Designing a minibinder against an archaeal SCP2 domain

The target is an SCP2 domain-containing protein from a Thorarchaeota archaeon: MKRSLRSELDMAGRPQAGKYIEDKSAFVICSGQGIWMSREKVLAHLKEIAKRFDDPKIQKRFVGYNKTLQFVFPDINTSMYLKIGDGKVLAVGEGVVPSELQVTMDSTVFLGIMAKTESPMAAYSAGKLKTKGEVPDLLKLQKLLL

The starting binder is a 91-residue minibinder: NLSKKEKERRLRDIFLEFLDKFWGHLLKNYPDDDELQVEFMKFYLEFLEADPDSVADFFKRFFRQFPDYFKDFDKEELERFLNMFRDLLKN

Computed backbone of the complex, before any changes:
Amino acid sequence: MKRSLRSELDMAGRPQAGKYIEDKSAFVICSGQGIWMSREKVLAHLKEIAKRFDDPKIQKRFVGYNKTLQFVFPDINTSMYLKIGDGKVLAVGEGVVPSELQVTMDSTVFLGIMAKTESPMAAYSAGKLKTKGEVPDLLKLQKLLL
Amino acid sequence: NLSKKEKERRLRDIFLEFLDKFWGHLLKNYPDDDELQVEFMKFYLEFLEADPDSVADFFKRFFRQFPDYFKDFDKEELERFLNMFRDLLKN
Repeated sequence: MKRSLRSELDMAGRPQAGKYIEDKSAFVICSGQGIWMSREKVLAHLKEIAKRFDDPKIQKRFVGYNKTLQFVFPDINTSMYLKIGDGKVLAVGEGVVPSELQVTMDSTVFLGIMAKTESPMAAYSAGKLKTKGEVPDLLKLQKLLL
Repeated sequence: NLSKKEKERRLRDIFLEFLDKFWGHLLKNYPDDDELQVEFMKFYLEFLEADPDSVADFFKRFFRQFPDYFKDFDKEELERFLNMFRDLLKN
């Protein structure tokens, strides 16, 4: 009943790629569900960040700002983006898109930052968070993350 | 007894911890000063790319570059940092 081929999503370091037997399948299914739940948590936080643009103070900060922020989460093999246009979020989506700013971190680091158990600056200095982009764009991103 | 390289690495770590706290101070007390925040971020990123043996130069540059922003900073944190930094330099 709890069988799923989705368990292969976290099989990069696991020996049962293409396995047709469900011995230990409850563990594998739970691991796949864990990755799916991490993806959904990350996406939910990005949508929450997008909702911050309902605040006029945030809107004013992004007047004339037309850029895409790319997020890359290697631990869950997922990339996401926020497309910003003139004080609004035009799109929140998955995948790799042309972007002016890219942030790479494991999803666990992102969730820690959102929960305020991890400092973005400390994560960056420790090599847990990597960026591409101009400093003003990095600052705007950090202010969106808090 | 620490090697020169290990002292420099520890000085770098102490200064990074201080800079993280100073960043929190800027966000709290100068939240709308984007130029200040960009200037500090550039300093911070430059320091991260630098060799550990340049820590003393970055330390001196920091106090010259941001002198007006210590009035509101936590004096106990500043004194703690300066004491830790001086103690490692003496050895």

The target's site is mostly helical. Met121, Tyr124, Val135 and Leu139 offer a hydrophobic surface, while Ser119, Ser125, Gln142, Arg61 and Lys143 supply polar or charged groups. The binder meets it with its first two helices and the loop between them.

All structures and binding effects here are computed, not measured. Each variant is made from the working design, the best binder up to that point, and compared with it.

1. Problem: Does W23T/D34N make this a better or a worse binder?

Solution: A worse one, by prediction. Trp23, in the binder's first helix, lies against target Met121, Leu139 and Gln142, while Asp34, in the second, forms a salt bridge with target Lys143. The variant gives up both a large ring and a negative charge, and cannot be placed reliably on the target. Either substitution could be responsible.

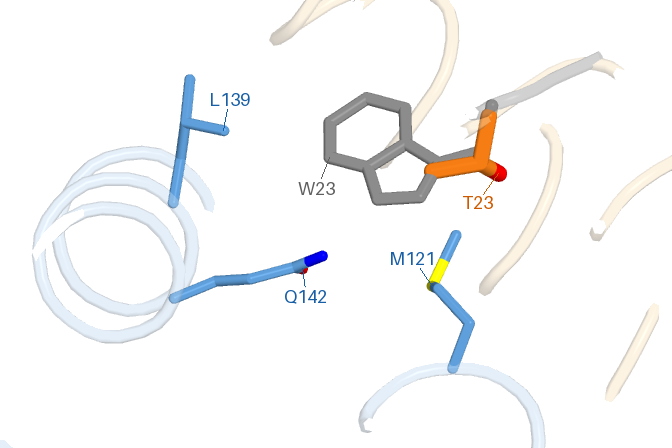
W23T overlaid on the earlier design's pose near target Met121, Leu139 and Gln142, with the old side chain gray, the new one orange and target residues blue. These views use one predicted model apiece and draw its polar contacts as dashes; the description keeps to bonds found in a majority of the models.

2. Problem: Is the L27G/Y44F variant predicted to bind more tightly than the working design?

Solution: Yes, and it becomes the working design. In the second helix, Phe44 gives up tyrosine's hydrogen bond to the target Met121 backbone but nestles against both Met121 and Tyr124. Leu27, in the first helix, only grazes target Gln142, and glycine makes no lasting contact. Binder Val38 gains target Pro136 and Asp34 gains Leu139, while Met41 leaves Met121. Better hydrophobic packing may explain the gain, though neither substitution is tested alone.

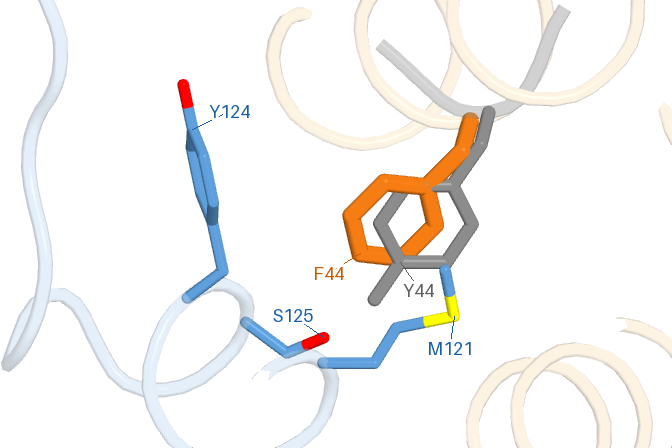
Y44F beside target Met121, Tyr124 and Ser125.

3. Problem: Is D20E/V38S favourable or unfavourable for binding?

Solution: Unfavourable, the prediction says. Asp20, in the first helix, hydrogen-bonds to target Ser119 and touches Met121; Val38, in the second, covers target Val135, Pro136 and Leu139. No dependable binding arrangement emerges for the variant. Glutamate may overreach the serine, or the small, polar Ser38 may leave that hydrophobic patch uncovered.

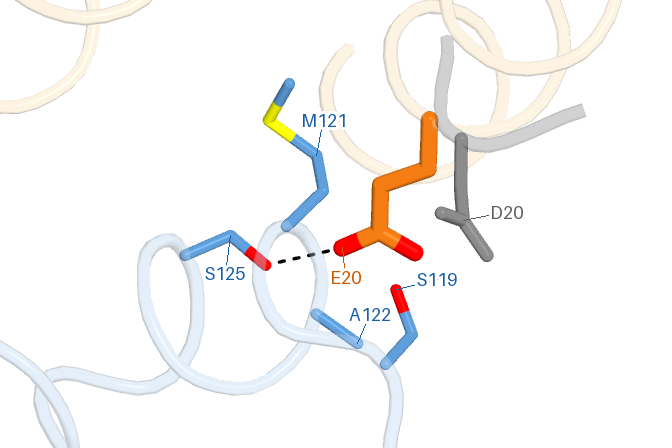
D20E near target Ser119, Met121, Ala122 and Ser125.

4. Problem: Does L45F compromise binding relative to the working design?

Solution: No, it is a predicted improvement and is carried forward. Leu45, in the second helix, reaches only target Tyr124. Phenylalanine keeps that contact and extends to Val135 and Leu138. The larger ring probably fills hydrophobic space that leucine leaves open.

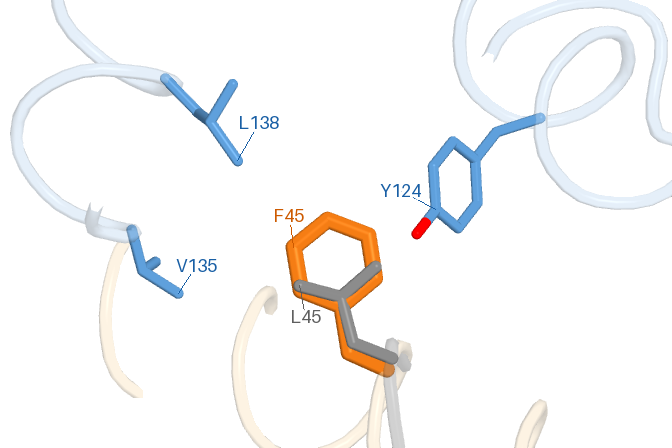
L45F with target Tyr124, Val135 and Leu138.

5. Problem: Does the P31D/F44T variant bind the target less well than the working design?

Solution: No, about as well in the model, so the working design stays. In the binder's loop, Pro31's backbone hydrogen bond to target Lys143 gives way to salt bridges from Asp31 to Arg61 and Lys143, while binder Asp32 loses Arg61. Thr44 keeps target Met121 but loses Tyr124, which now hydrogen-bonds to binder Glu49. First-helix contacts also shift, and the gains and losses may simply cancel.

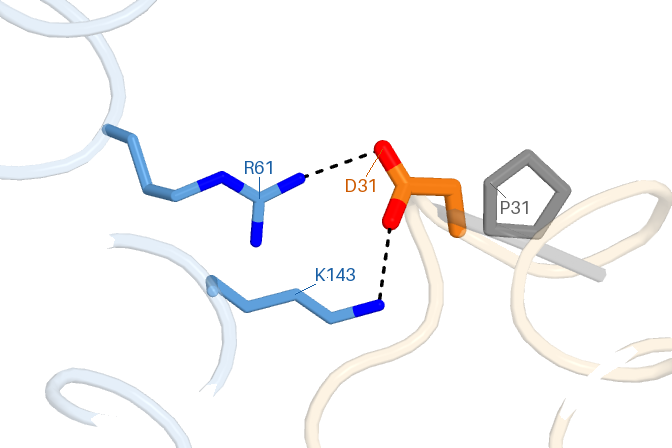
P31D with target Arg61 and Lys143.

6. Problem: Would you expect L19R/Q37N to give a better or a worse binder?

Solution: A far worse one, as computed. Leu19, in the first helix, just brushes target Met121; Gln37, in the second, rests on target Leu139 and hydrogen-bonds to Lys143. The variant's position on the target is left uncertain. Arginine may disturb the binder's own packing or put charge near the methionine, and asparagine may be too short to stand in for glutamine.

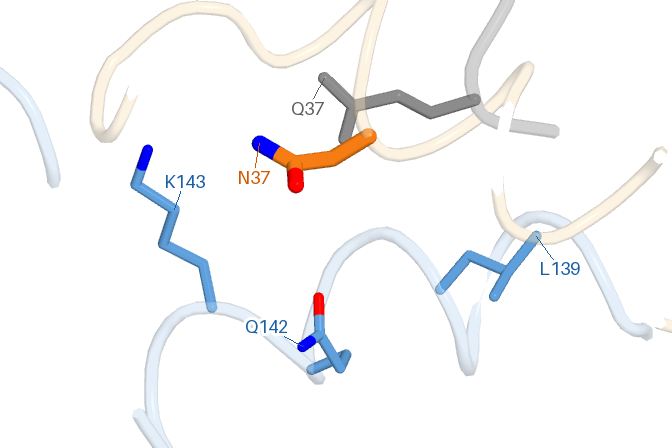
Q37N near target Leu139, Gln142 and Lys143.

7. Problem: Does the W23Y/D34M variant bind more tightly than the working design?

Solution: No, predicted binding is far weaker, and the model finds no convincing complex. Tyrosine keeps a ring where Trp23 meets target Met121, Leu139 and Gln142. Methionine removes the charge of Asp34, which in this working design pairs with target Arg61 and lies against Leu139. The lost charge is a plausible cause, but the pair cannot establish it.

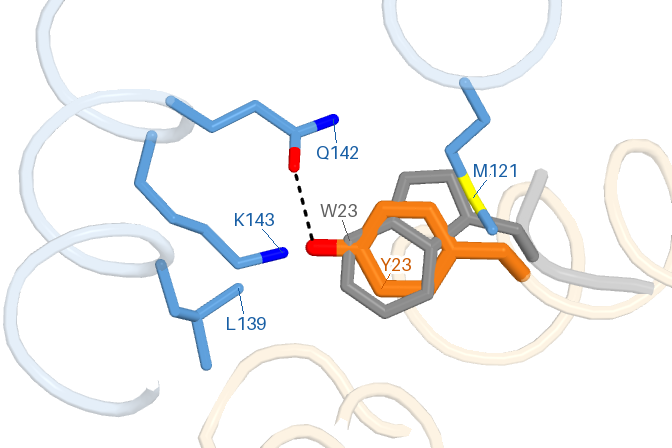
W23Y near target Met121, Leu139, Gln142 and Lys143.

8. Problem: Is D34I favourable or unfavourable for binding?

Solution: Strongly unfavourable in the prediction. Isoleucine leans on target Lys143 but loses aspartate's salt bridge to Arg61 and its contact with Leu139. Binder Asp32 also loses Arg61, and Val38 slips off target Val135 and Leu139. This lone substitution suggests that Asp34 anchors the positively charged edge of the site and helps seat the neighbouring hydrophobic contacts.

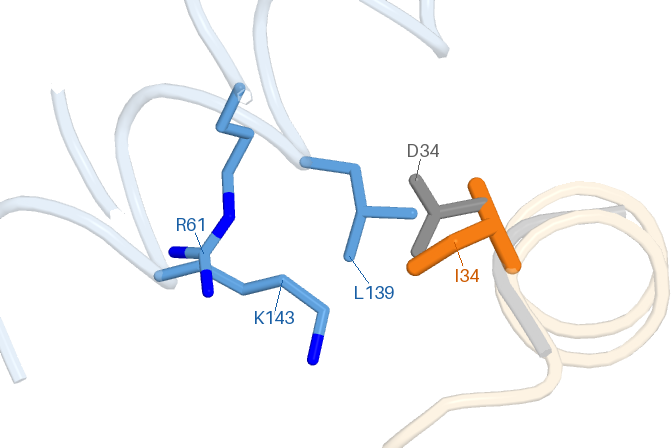
D34I with target Arg61, Leu139 and Lys143.

9. Problem: Does D34T/F45H compromise binding?

Solution: Yes, severely, according to the model, which yields no trustworthy placement. Threonine cannot replace Asp34's salt bridge to target Arg61. Histidine brings a smaller, more polar ring to the spot where Phe45 meets target Tyr124, Val135 and Leu138. Both could hurt, and their shares cannot be separated.

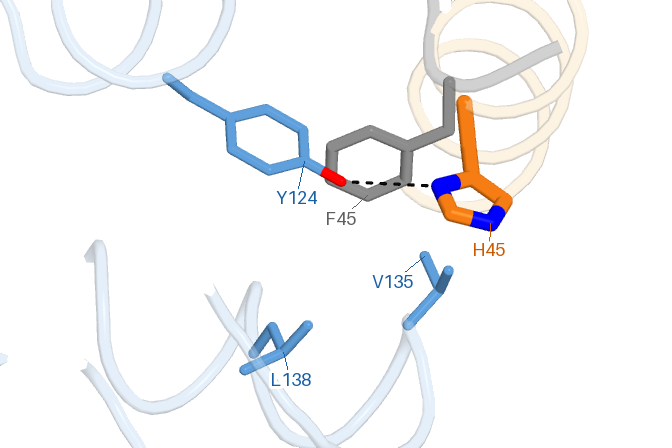
F45H near target Tyr124, Val135 and Leu138.

10. Problem: Does the F40R variant bind less well than the working design?

Solution: Yes, it is predicted to bind far less well, with no well-defined bound position. Phe40, in the second helix, presses against target Met121, and aromatic rings suit methionine's flexible, sulfur-containing side chain. Arginine probably puts charge into a nonpolar environment, and may also unsettle the binder's fold.

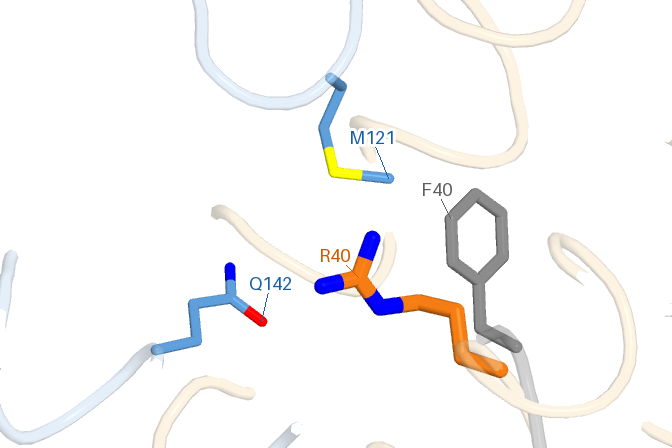
F40R near target Met121 and Gln142.

11. Problem: Does V38I/L48M make this a better or a worse binder?

Solution: A better one, by prediction, and both substitutions join the working design. Along the second helix, Ile38 keeps valine's partners, target Val135, Pro136 and Leu139, and Met48 keeps leucine's, target Tyr124 and Ser125. Unchanged partners do not explain the gain. Isoleucine's extra carbon or methionine's flexibility may give a snugger fit.

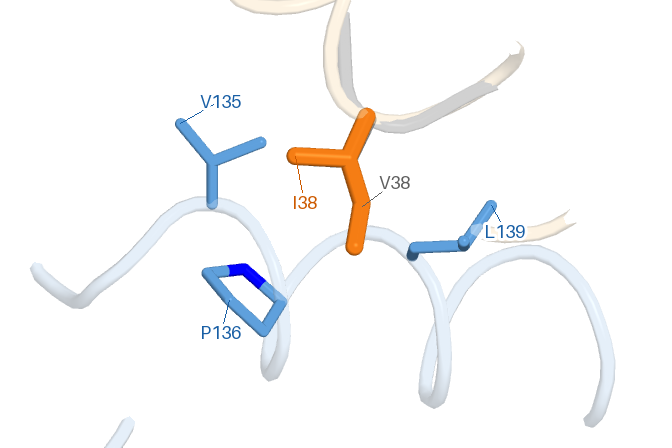
V38I with target Val135, Pro136 and Leu139.

12. Problem: Does the Q37H variant bind more tightly than the working design?

Solution: No, predicted binding is essentially unchanged, and Gln37 stays. Histidine still rests on target Leu139 but lacks the hydrogen bond to Lys143. Binder Trp23 also leaves Leu139, while Asp20 picks up target Met121. The hydrogen bond appears to contribute little.

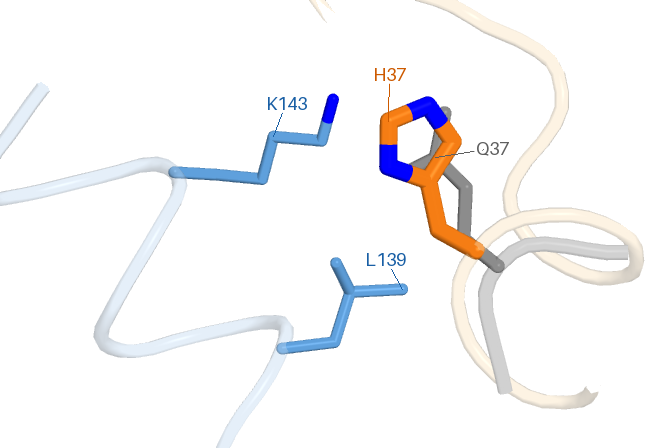
Q37H with target Leu139 and Lys143.

13. Problem: Is L16D/D20A favourable or unfavourable for binding?

Solution: Very unfavourable, as modelled. In the first helix, Leu16 sits against target Ser125, which Asp16 hardly reaches. Ala20 loses the hydrogen bond to target Ser119 and has no persistent contact. Together they seem to loosen this helix's hold, though the cost of each is unknown.

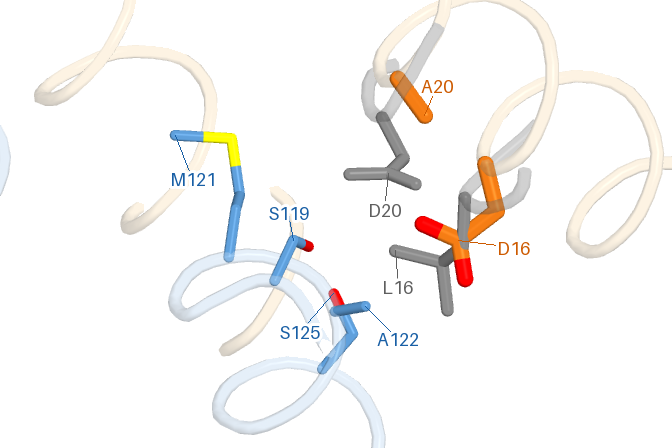
L16D/D20A near target Ser119, Met121, Ala122 and Ser125.

14. Problem: Does Q37M compromise binding?

Solution: No, it roughly matches the working design in the prediction and is not adopted. Like histidine, methionine keeps target Leu139 and drops the hydrogen bond to Lys143. Covering the leucine therefore looks like the more useful role of binder position 37.

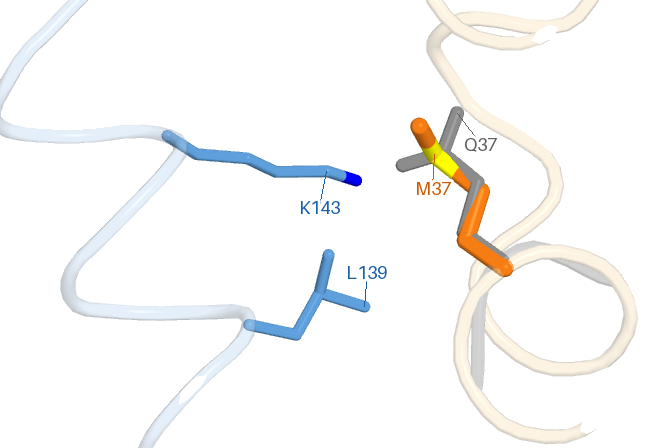
Q37M with target Leu139 and Lys143.

15. Problem: Does the K42Q/F44L variant bind less well than the working design?

Solution: Yes, less well by prediction. In the second helix, Gln42 touches target Val135 as lysine does, while Leu44 keeps target Met121 but loses Tyr124. Binder Phe40 loses Met121 and Leu16 loses Ser125, although Asp20 gains Met121 and Glu49 hydrogen-bonds to Tyr124. Thinner aromatic packing may be the cause, but Thr44 is tolerated alongside Asp31, so the missing ring is not a sure explanation.

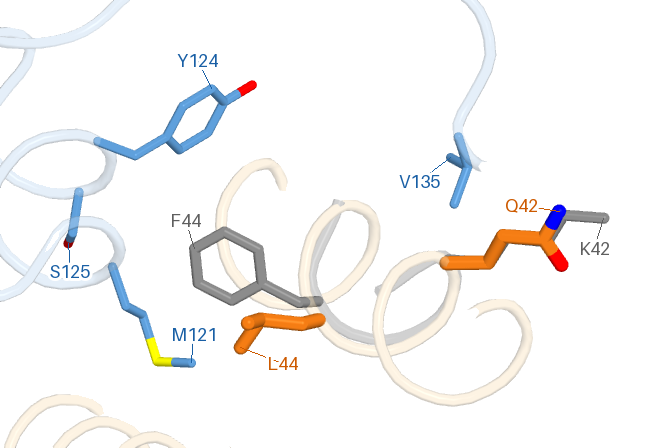
K42Q/F44L with target Met121, Tyr124, Ser125 and Val135.

16. Problem: Would you expect W23N to give a better or a worse binder?

Solution: A better one, as computed, and it becomes the working design. Asparagine gives up tryptophan's contact with target Leu139, keeps Met121 and hydrogen-bonds to Gln142, which binder Met41 now reaches too. A compact amide apparently suits this partly polar spot. The large ring is thus dispensable here, which hints that losing Asp34 hurt the earlier variants containing Thr23 or Tyr23.

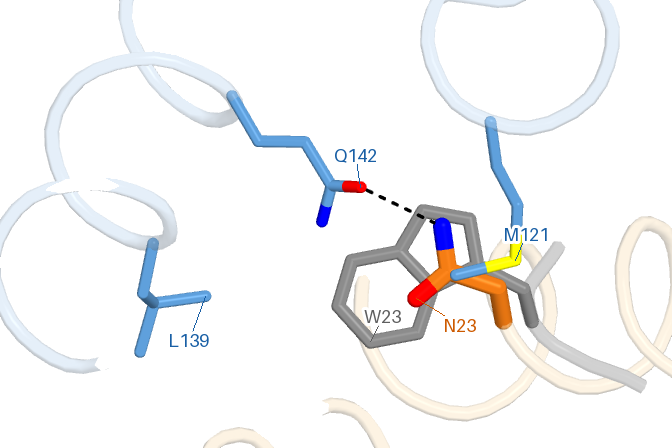
W23N with target Met121, Leu139 and Gln142.

17. Problem: Does the G27A variant bind more tightly than the working design?

Solution: No, computed binding is much the same, so Gly27 remains. Glycine has no regular partner on the target, and alanine's methyl group only skims target Leu146, while binder Gln37 loses its hydrogen bond to Lys143. Position 27 seems peripheral to the interface.

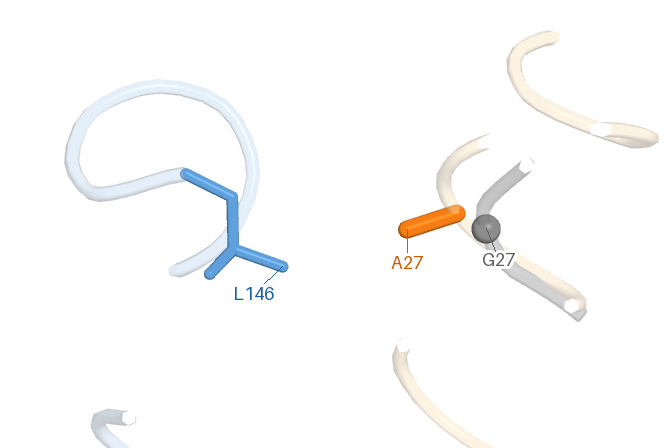
G27A beside target Leu146.

18. Problem: Is D20F/K42W favourable or unfavourable for binding?

Solution: Unfavourable by prediction, so it is set aside. Phe20 trades the hydrogen bond to target Ser119 for contact with Met121, Ala122 and Ser125. Trp42, like lysine, touches only target Val135. Meanwhile binder Ile38 loses Val135 and Gln37 loses its bond to Lys143. The lost Ser119 bond or crowding by either ring could outweigh the new packing.

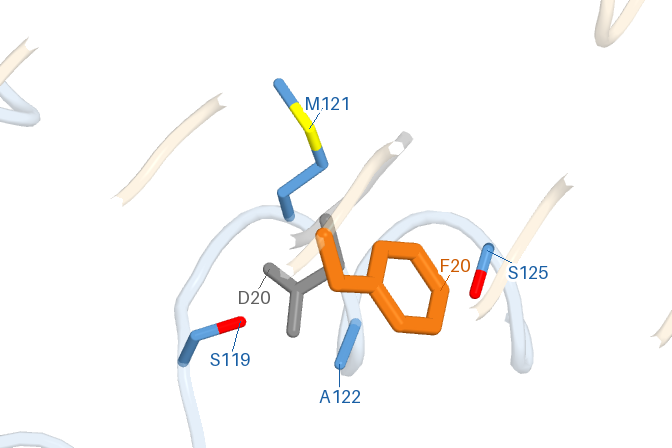
D20F with target Ser119, Met121, Ala122 and Ser125.

The best design overall is variant 16, which carries W23N/L27G/V38I/Y44F/L45F/L48M. It is predicted to bind far better than the starting binder, and its interface is modelled with confidence.

Its sequence is: NLSKKEKERRLRDIFLEFLDKFNGHLGKNYPDDDELQIEFMKFFFEFMEADPDSVADFFKRFFRQFPDYFKDFDKEELERFLNMFRDLLKN

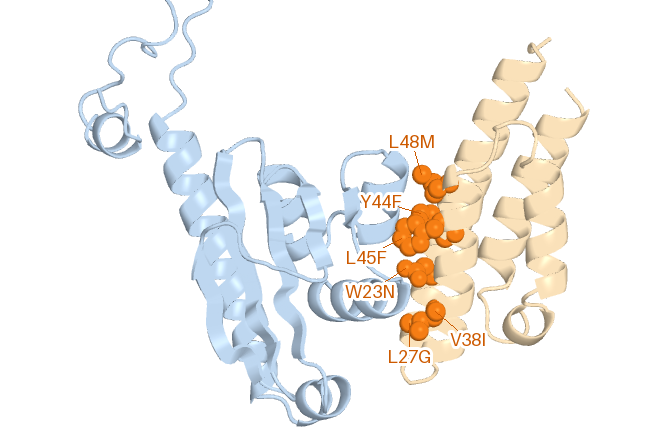
The final complex, with the target pale blue, the binder pale orange and side chains that differ from the start as orange spheres.

The predictions favour a hydrophobic face on the binder's second helix. Phe40 meets target Met121, and Phe45 spans Tyr124, Val135 and Leu138; single substitutions support both rings. Ile38 and Met41 cover the patch around target Val135 and Leu139, while Phe44 and Met48 flank Tyr124. The support for Ile38, Phe44 and Met48 comes only from paired substitutions.

Around that face, the predictions favour short polar side chains. Binder Asp34 faces the target's positive edge, pairing with Arg61 or Lys143 depending on the design, with Asp32 alongside. Asn23 hydrogen-bonds to target Gln142. Asp20 at target Ser119 also looks worth keeping, since every variant replacing it fares worse, though always with a second substitution. There is more freedom at binder position 37, where glutamine, histidine or methionine can cover target Leu139, and at 27, where glycine and alanine are comparable.

The clearest predicted penalties come from replacing Asp34 with a hydrophobic residue and Phe40 with arginine. Paired substitutions also caution against polar or charged residues at binder positions 16, 19, 38 and 45, and against adding bulky rings at 20 and 42 together.